# Mutational analysis of a minibinder against a Microbacterium DNA mismatch repair protein

The target was a DNA mismatch repair protein from Microbacterium, possibly a single domain of it. Its binding site comprised one face of a helix, with the adjoining strands and loops.

Target sequence: MNALITQPLEITVHHHEIIRGVGAGLWRVTDHRSFVLGNIQALPESLGVRYHAMRFHPPTATFRSVGAFWSPDEALLCLRHSR

Starting minibinder, 94 residues: MDLKELRKEAKKLLKAVKNEDYKELIKLGKKIKKILKKLAEKNPSYEGISDFFGRRFEKIQKSRSKKSSSKRKRRDLRFFKIIREMLKLRGIID

This is the structural model for those sequences.
């Protein structure tokens, strides 16, 4: 039943984007008009957790990596640019 | 030191964004790209912002050889505003 992520993503920047957990270490980011900007995916690495910004490409309905950051805030900012 | 240099150029970026000075933004972009690349070679925490800046700024530079438009200028300004926010998060600028 619950495929939802209960663990919130730590975002400290002011934002209007809606961020929803959609899997383990995976969050969907939508803008205020309900368009999907992309996903943020947390992947563990030896130095800590890396947050991958995955921009949504509407024509193909696919996600493309556009950056990897040690900060969820920067991953969000990266996706915001894709607007 | 590379970080001192980044702070210096980032303060200029803050002014250039406020003034919407597109020519200055391009000049600063060239400098900041180099500084971020150097920082990323020594400090993994700069890899993300360096890669993001490099890829996007390269596209901005390539598109400037074509006719300028207000749509392109707004897109370019939005990129530099995002960079400004990333630099604020890192304590480089206020």
């Amino acid at each position: 039943m619950n495929a939802l992520i209960t663990q919130p993503l730590e975002i400290t920047v002011h934002h209007h984007e809606i961020i929803r957990g959609v899997g383990a270490g995976l969050w969907r980011v939508t803008d205020h008009r309900s368009f999907v900007l992309g996903n943020i995916q947390a992947l563990p690495e030896s130095l800590g957790v890396r947050y991958h910004a995955m921009r949504f490409h509407p024509p193909t309905a696919t996600f493309r990596s556009v950056g990897a950051f040690w900060s969820p805030d920067e991953a969000l900012l990266c996706l915001r640019h894709s607007r | 030191m590379d970080l001192k240099e980044l702070r210096k150029e980032a303060k200029k970026l803050l002014k250039a964004v406020k003034n919407e000075d597109y020519k200055e933004l391009i000049k600063l972009g060239k400098k900041i790209k180099k500084i971020l690349k150097k920082l990323a070679e020594k400090n993994p925490s700069y890899e993300g912002i360096s890669d993001f800046f490099g890829r996007r700024f390269e596209k901005i530079q390539k598109s400037r050889s074509k006719k300028s438009s207000s749509k392109r200028k707004r897109r370019d300004l939005r990129f530099f505003k995002i960079i400004r926010e990333m630099l604020k998060l890192r304590g480089i600028i206020d």

The target helix presented L77 and C78 between the acidic D73 and E74 at one end and R80 and H81 at the other, while the strands carried R50, V66 and F69. Binder helix 4 lay against this helix, and binder helix 3 also reached the strands. All structures and effects reported here were computed, not measured. Each round mutated the best design so far, termed the reference.

## 1. S68→P + E85→I

With S68→P + E85→I, the binder was predicted to bind more tightly than the starting design, and it became the reference. Loop position 68 made no persistent target contact as either residue. Position 85 rested against target L77 before and after, and isoleucine plausibly suited that nonpolar partner better, although the two mutations were not separated here. Binder M86 lost its contacts with target F69 and C78.

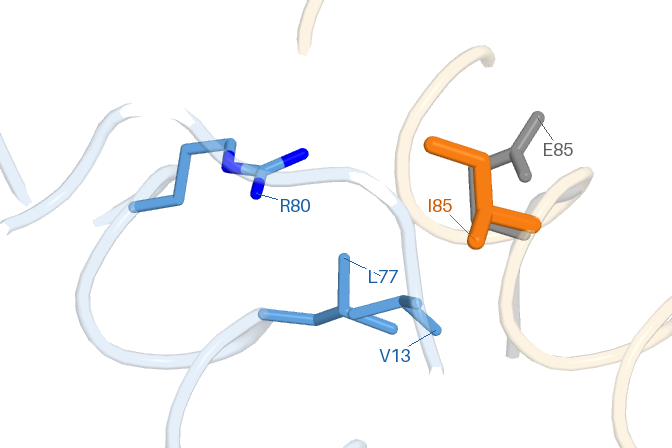
E85→I, with the old side chain in gray, the new one in orange, and target V13, L77 and R80 in blue. Throughout, dashed lines are the polar contacts of just the one model drawn; the text follows the consensus of the predictions, so the two can differ.

## 2. F79→Y + L89→M + R90→W

The combination F79→Y + L89→M + R90→W ranked far lower than the reference and was discarded. In helix 4, F79 had contacted target H81, L89 had met V13 and D73, and R90 had formed a salt bridge with E74. Tryptophan cannot supply that charge, but the variant had no reliable placement on the target, so the cause remained uncertain.

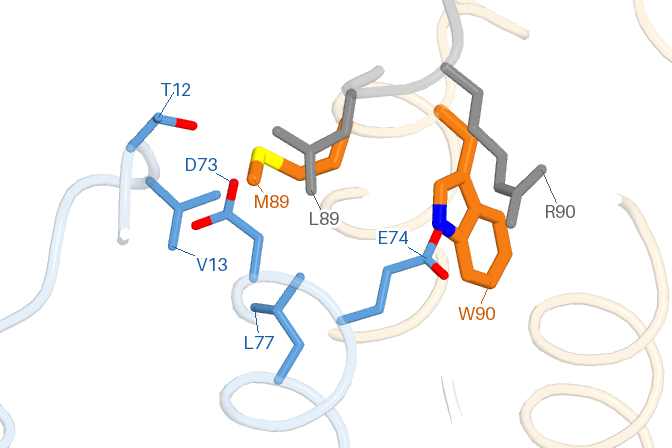
L89→M and R90→W overlaid on the reference pose, with target T12, V13, D73, E74 and L77.

## 3. F79→Q + L89→M

The calculation strongly disfavored F79→Q + L89→M, and the reference stood. No dependable binding geometry emerged. Glutamine put a polar amide where a ring had met target H81, and methionine put a flexible chain where leucine had met V13 and D73. Either could have loosened the packing.

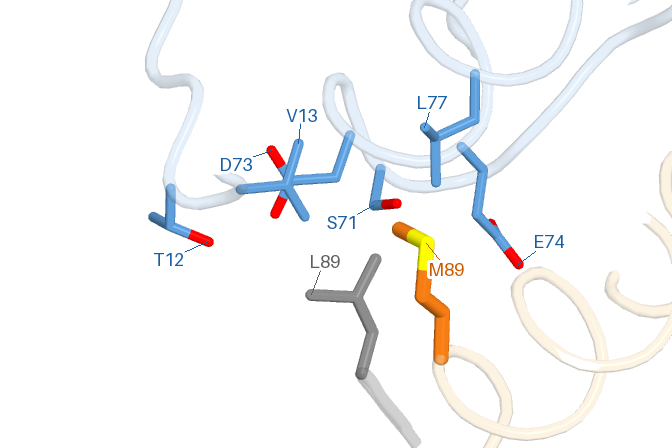
L89→M beside target T12, V13, S71, D73, E74 and L77.

## 4. F79→Y + I82→E

F79→Y + I82→E came out far behind in the prediction and was dropped. Binder I82 had nestled among target L77, R80 and H81, where a carboxylate would probably pay heavily for shedding water. The new complex was too uncertain to confirm this, and the tyrosine may have contributed.

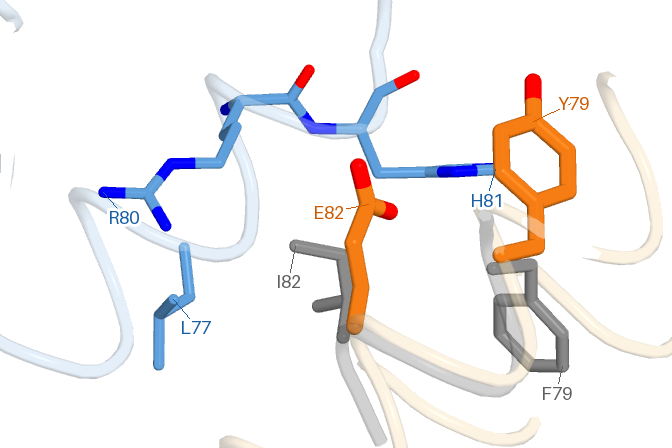
I82→E and F79→Y superimposed on the reference pose, with target L77, R80 and H81.

## 5. E47→A + I49→M + R90→Q

The variant E47→A + I49→M + R90→Q scored far below the reference, which was retained. Binder E47 and R90 had formed salt bridges with target R50 and E74, respectively, whereas I49 had only grazed F69. Removing both charges was a plausible cause, though the variant could not be positioned with confidence.

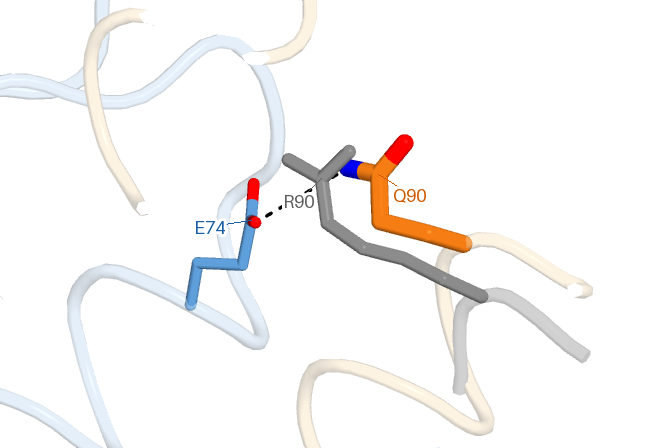
R90→Q opposite target E74.

## 6. E47→D + R56→H

E47→D + R56→H ranked higher and became the reference. Both mutations lay in helix 3. The shorter D47 kept only slight contact with target R50, in place of the salt bridge. H56 preserved the packing and hydrogen bonding to target H81 while removing a positive charge near the target's R55. Relief of that repulsion may have explained the gain.

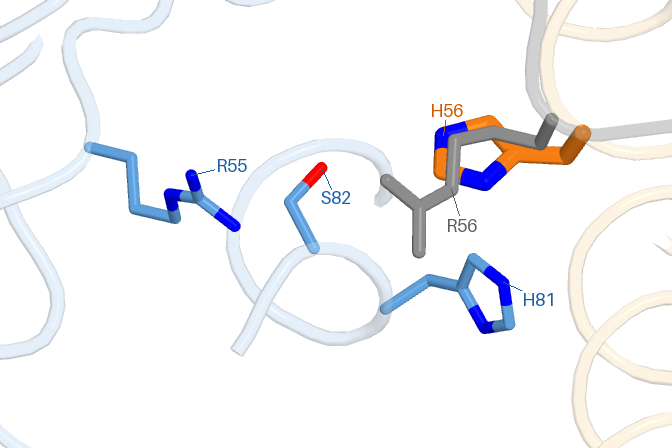
R56→H with target R55, H81 and S82.

## 7. D47→A + F52→L + R55→E

A binder carrying D47→A + F52→L + R55→E was predicted to bind much more weakly and was set aside. The F52 ring had lain against target F69, C78 and H81, binder R55 had hydrogen-bonded to the V66 backbone, and D47 had brushed R50. Leucine offers less surface and glutamate cannot donate that bond, but without a trustworthy pose the loss could not be apportioned.

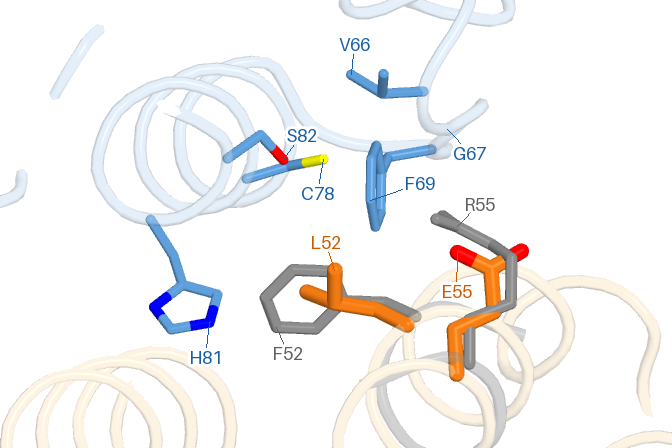
F52→L and R55→E overlaid on the reference pose, with target V66, G67, F69, C78, H81 and S82.

## 8. K18→E + F52→W

K18→E + F52→W scored about level with the reference and was not adopted. Position 18, in helix 1, had no stable target contact in either form. W52 still lay against target F69 and H81, losing C78 but hydrogen-bonding to H81. Binder D47 also gained a salt bridge to R50 and a hydrogen bond to W70. The larger ring seemed tolerated, yet the new bonds brought no evident advantage.

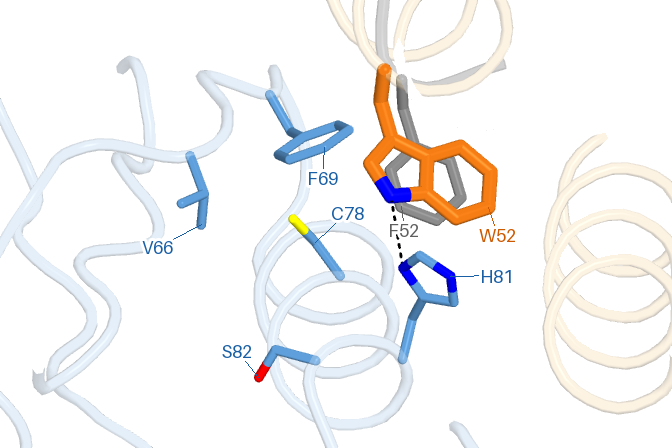
F52→W among target V66, F69, C78, H81 and S82.

## 9. D47→N + R55→Q

The prediction was essentially unchanged by D47→N + R55→Q, so the reference remained. N47 hydrogen-bonded to target R50 and W70, where aspartate had only skimmed R50. Q55 lost the bond to the target's V66 backbone and scarcely reached that residue. A gain and a loss may have cancelled, or both may have mattered little.

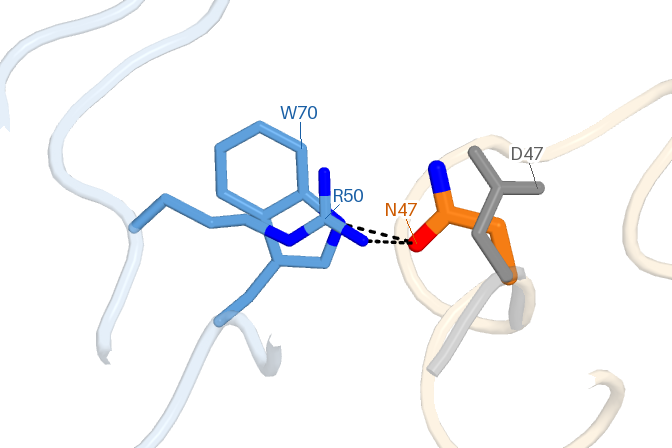
D47→N next to target R50 and W70.

## 10. H56→Y + R75→K

H56→Y + R75→K ranked about the same as the reference and was not carried forward. Tyrosine kept the packing against target H81 without the hydrogen bond, suggesting that this bond was dispensable. In helix 4, position 75 stayed positive and peripheral, lightly touching target R83 as well as H81.

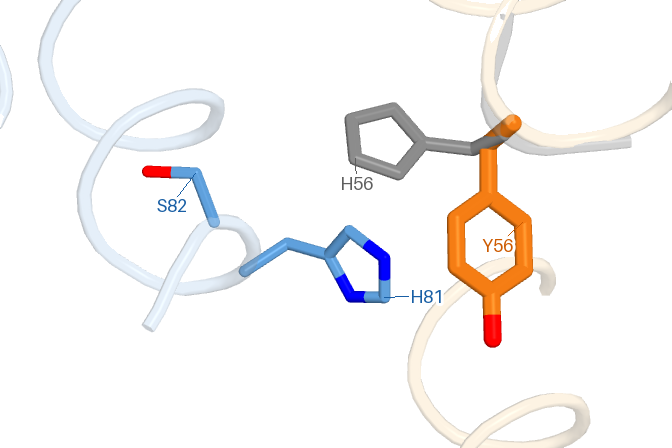
H56→Y beside target H81 and S82.

## 11. R55→E + R78→T

R55→E + R78→T was disfavored by the calculation and discarded. Binder position 55 lost its hydrogen bond to the target's V66 backbone and made no lasting contact instead, while position 78 touched H81 only marginally before and after. Since Q55 had also lost that bond in a variant that held level, the shift toward negative charge may have mattered too.

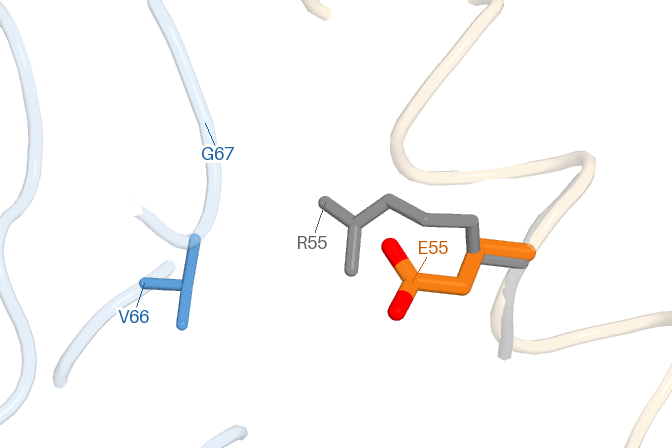
R55→E near target V66 and G67.

## 12. R75→V + F79→Y

The pair R75→V + F79→Y scored far below the reference and was not kept. R75 had made only glancing contact with target H81, whereas F79 had packed against it. Like the earlier Y79 variants, this one lacked a credible pose. The pattern suggested that the added hydroxyl was poorly accommodated, although tyrosine was never tested alone.

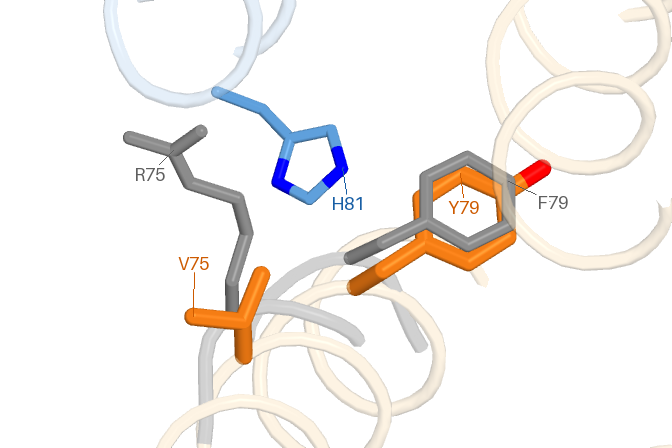
F79→Y and R75→V with target H81.

## 13. F52→W + H56→S + F79→L

F52→W + H56→S + F79→L came out ahead in the prediction and became the reference. W52 covered target F69, C78 and H81, as phenylalanine had. The small S56 largely withdrew from H81, while L79 maintained nonpolar contact with it. Binder D47 again gained a salt bridge to target R50 and a hydrogen bond to W70. Because W52 had brought no net gain in round 8, the smaller residues around H81 may have helped its bulky ring settle.

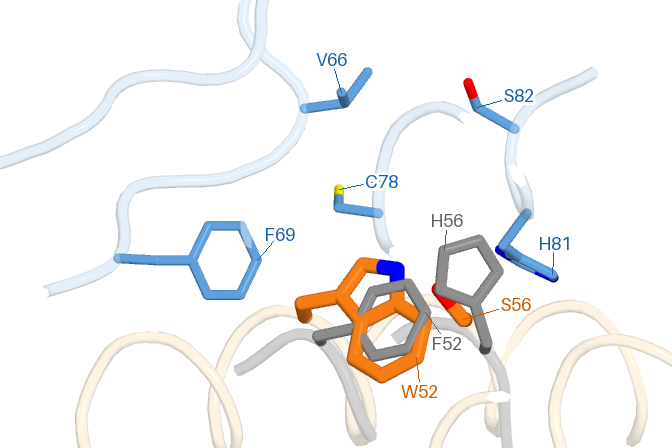
F52→W and H56→S among target V66, F69, C78, H81 and S82.

## 14. L79→F + I85→E

Restoring two starting residues through L79→F + I85→E gave a design that ranked lower, and the reference was kept. The two positions still contacted target H81 and L77, respectively, and binder M86 even regained F69 and C78, so the contacts alone did not explain the decline. It was consistent with round 1 in suggesting a preference for a nonpolar residue beside L77, though F79 may have shared responsibility.

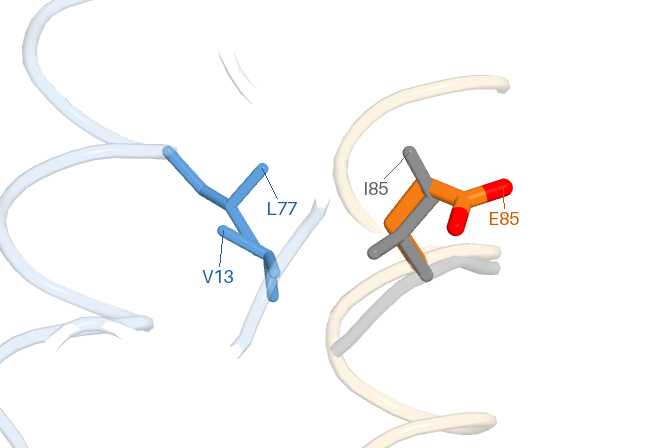
I85→E beside target V13 and L77.

## 15. I49→V + M86→K

With I49→V + M86→K, the binder was predicted to bind far more weakly, and neither mutation was retained. I49 had hardly reached target F69, but M86 had lain against E74 and L77. Partly burying lysine's charge probably cost more than pairing with E74 could return, although no reliable complex was available to show this.

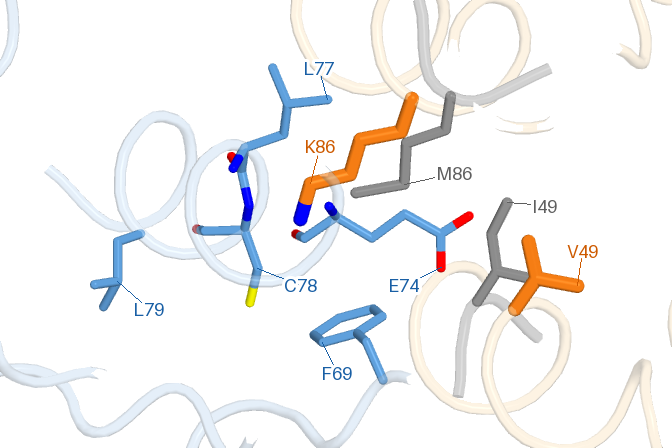
M86→K and I49→V overlaid on the reference pose, with target F69, E74, L77, C78 and L79.

## 16. R78→E + L79→H

R78→E + L79→H fell far behind in the prediction and was dropped. In the reference, binder R78 lay against target H81 and hydrogen-bonded to the backbones of H81 and R83, despite the nearby positive charge of R83. Glutamate would remove that repulsion but could not donate those bonds, and histidine made position 79 more polar. Either might have accounted for the variant's poorly defined placement.

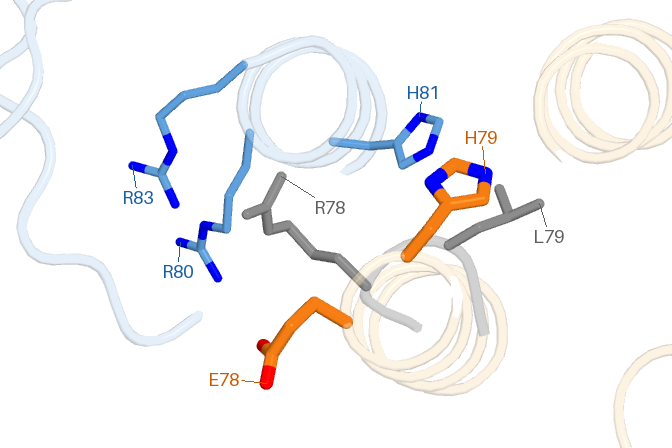
R78→E and L79→H superimposed on the reference pose, with target R80, H81 and R83.

## 17. D47→I + I85→F

D47→I + I85→F was heavily disfavored by the calculation, leaving the reference in place. Isoleucine could not reproduce aspartate's salt bridge with target R50 or its hydrogen bond to W70, and phenylalanine may have been too bulky beside L77. Both explanations were tentative, as the binding geometry was unresolved.

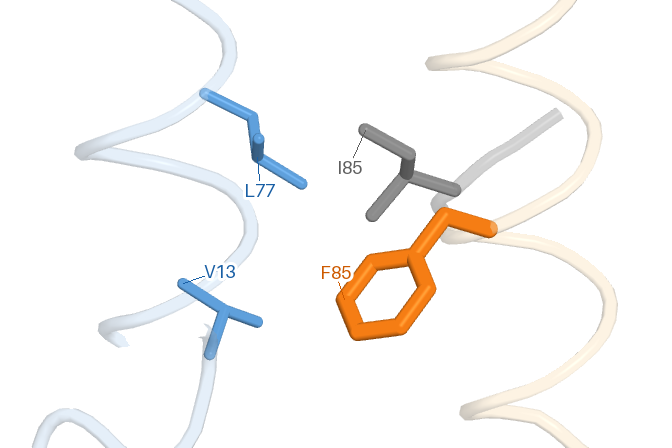
I85→F beside target V13 and L77.

## 18. G48→V + W52→A + M86→V

The variant G48→V + W52→A + M86→V ranked far lower and was discarded. Binder G48 had just reached target R50, A68 and F69, perhaps leaving no room for valine. Alanine removed the ring covering F69, C78 and H81, and V86 shortened the reach toward E74 and L77. The predicted arrangement was too uncertain to distinguish these effects.

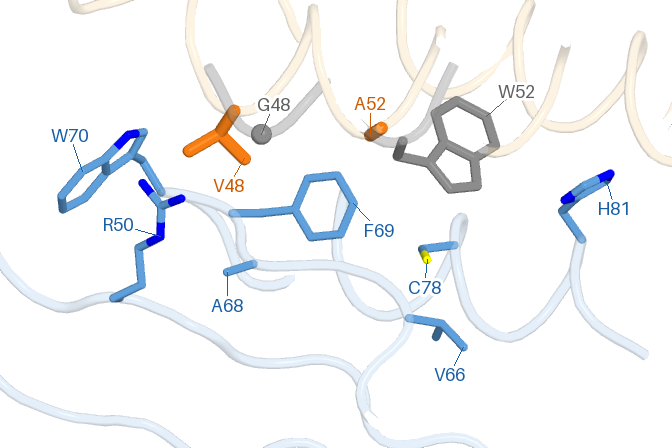
G48→V and W52→A overlaid on the reference pose, with target R50, V66, A68, F69, W70, C78 and H81.

## The resulting design and the target's preferences

The best design was that of round 13, which ranked far above the start. It differed from the start by E47→D + F52→W + R56→S + S68→P + F79→L + E85→I, and its interface was predicted with confidence.

Final sequence: MDLKELRKEAKKLLKAVKNEDYKELIKLGKKIKKILKKLAEKNPSYDGISDWFGRSFEKIQKSRSKKPSSKRKRRDLRLFKIIRIMLKLRGIID

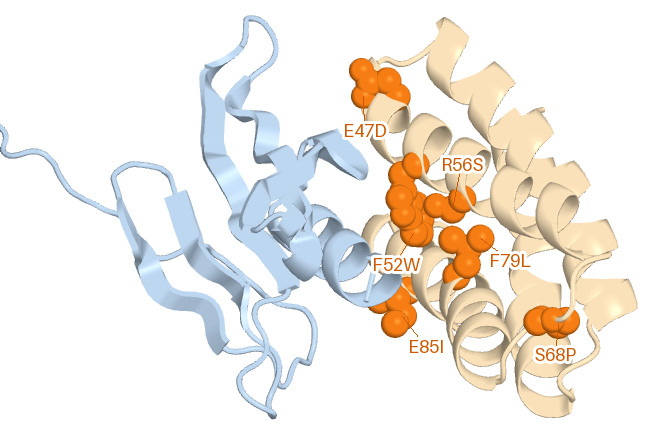
The final complex, with the target in pale blue, the binder in pale orange, and side chains differing from the start as orange spheres.

The predictions favored a nonpolar core against the target helix, though every preference was inferred from combined mutations. An aromatic residue at binder position 52 covered target F69, C78 and H81. Aliphatic L79, I82, I85 and M86 surrounded target L77 and H81, with L89 extending the contact to D73. Position 56 appeared best left uncharged, and could be small alongside W52 and L79.

Around this core, the favored designs kept polar partners: an acidic residue at 47 for target R50 and W70, with asparagine apparently tolerated, R90 for target E74, and R55 and R78 as donors to the target backbone. Binder P44, which met target L47 and W70, was never varied.

The predictions argued against placing charge at 82 or 86, putting tyrosine or other polar residues at 79, removing the ring at 52, making 47 nonpolar, neutralizing 90, or reversing the charge at 55 or 78. Overall, they favored closely fitted hydrophobic side chains around target L77 and H81, bordered by complementary charges and hydrogen bonds.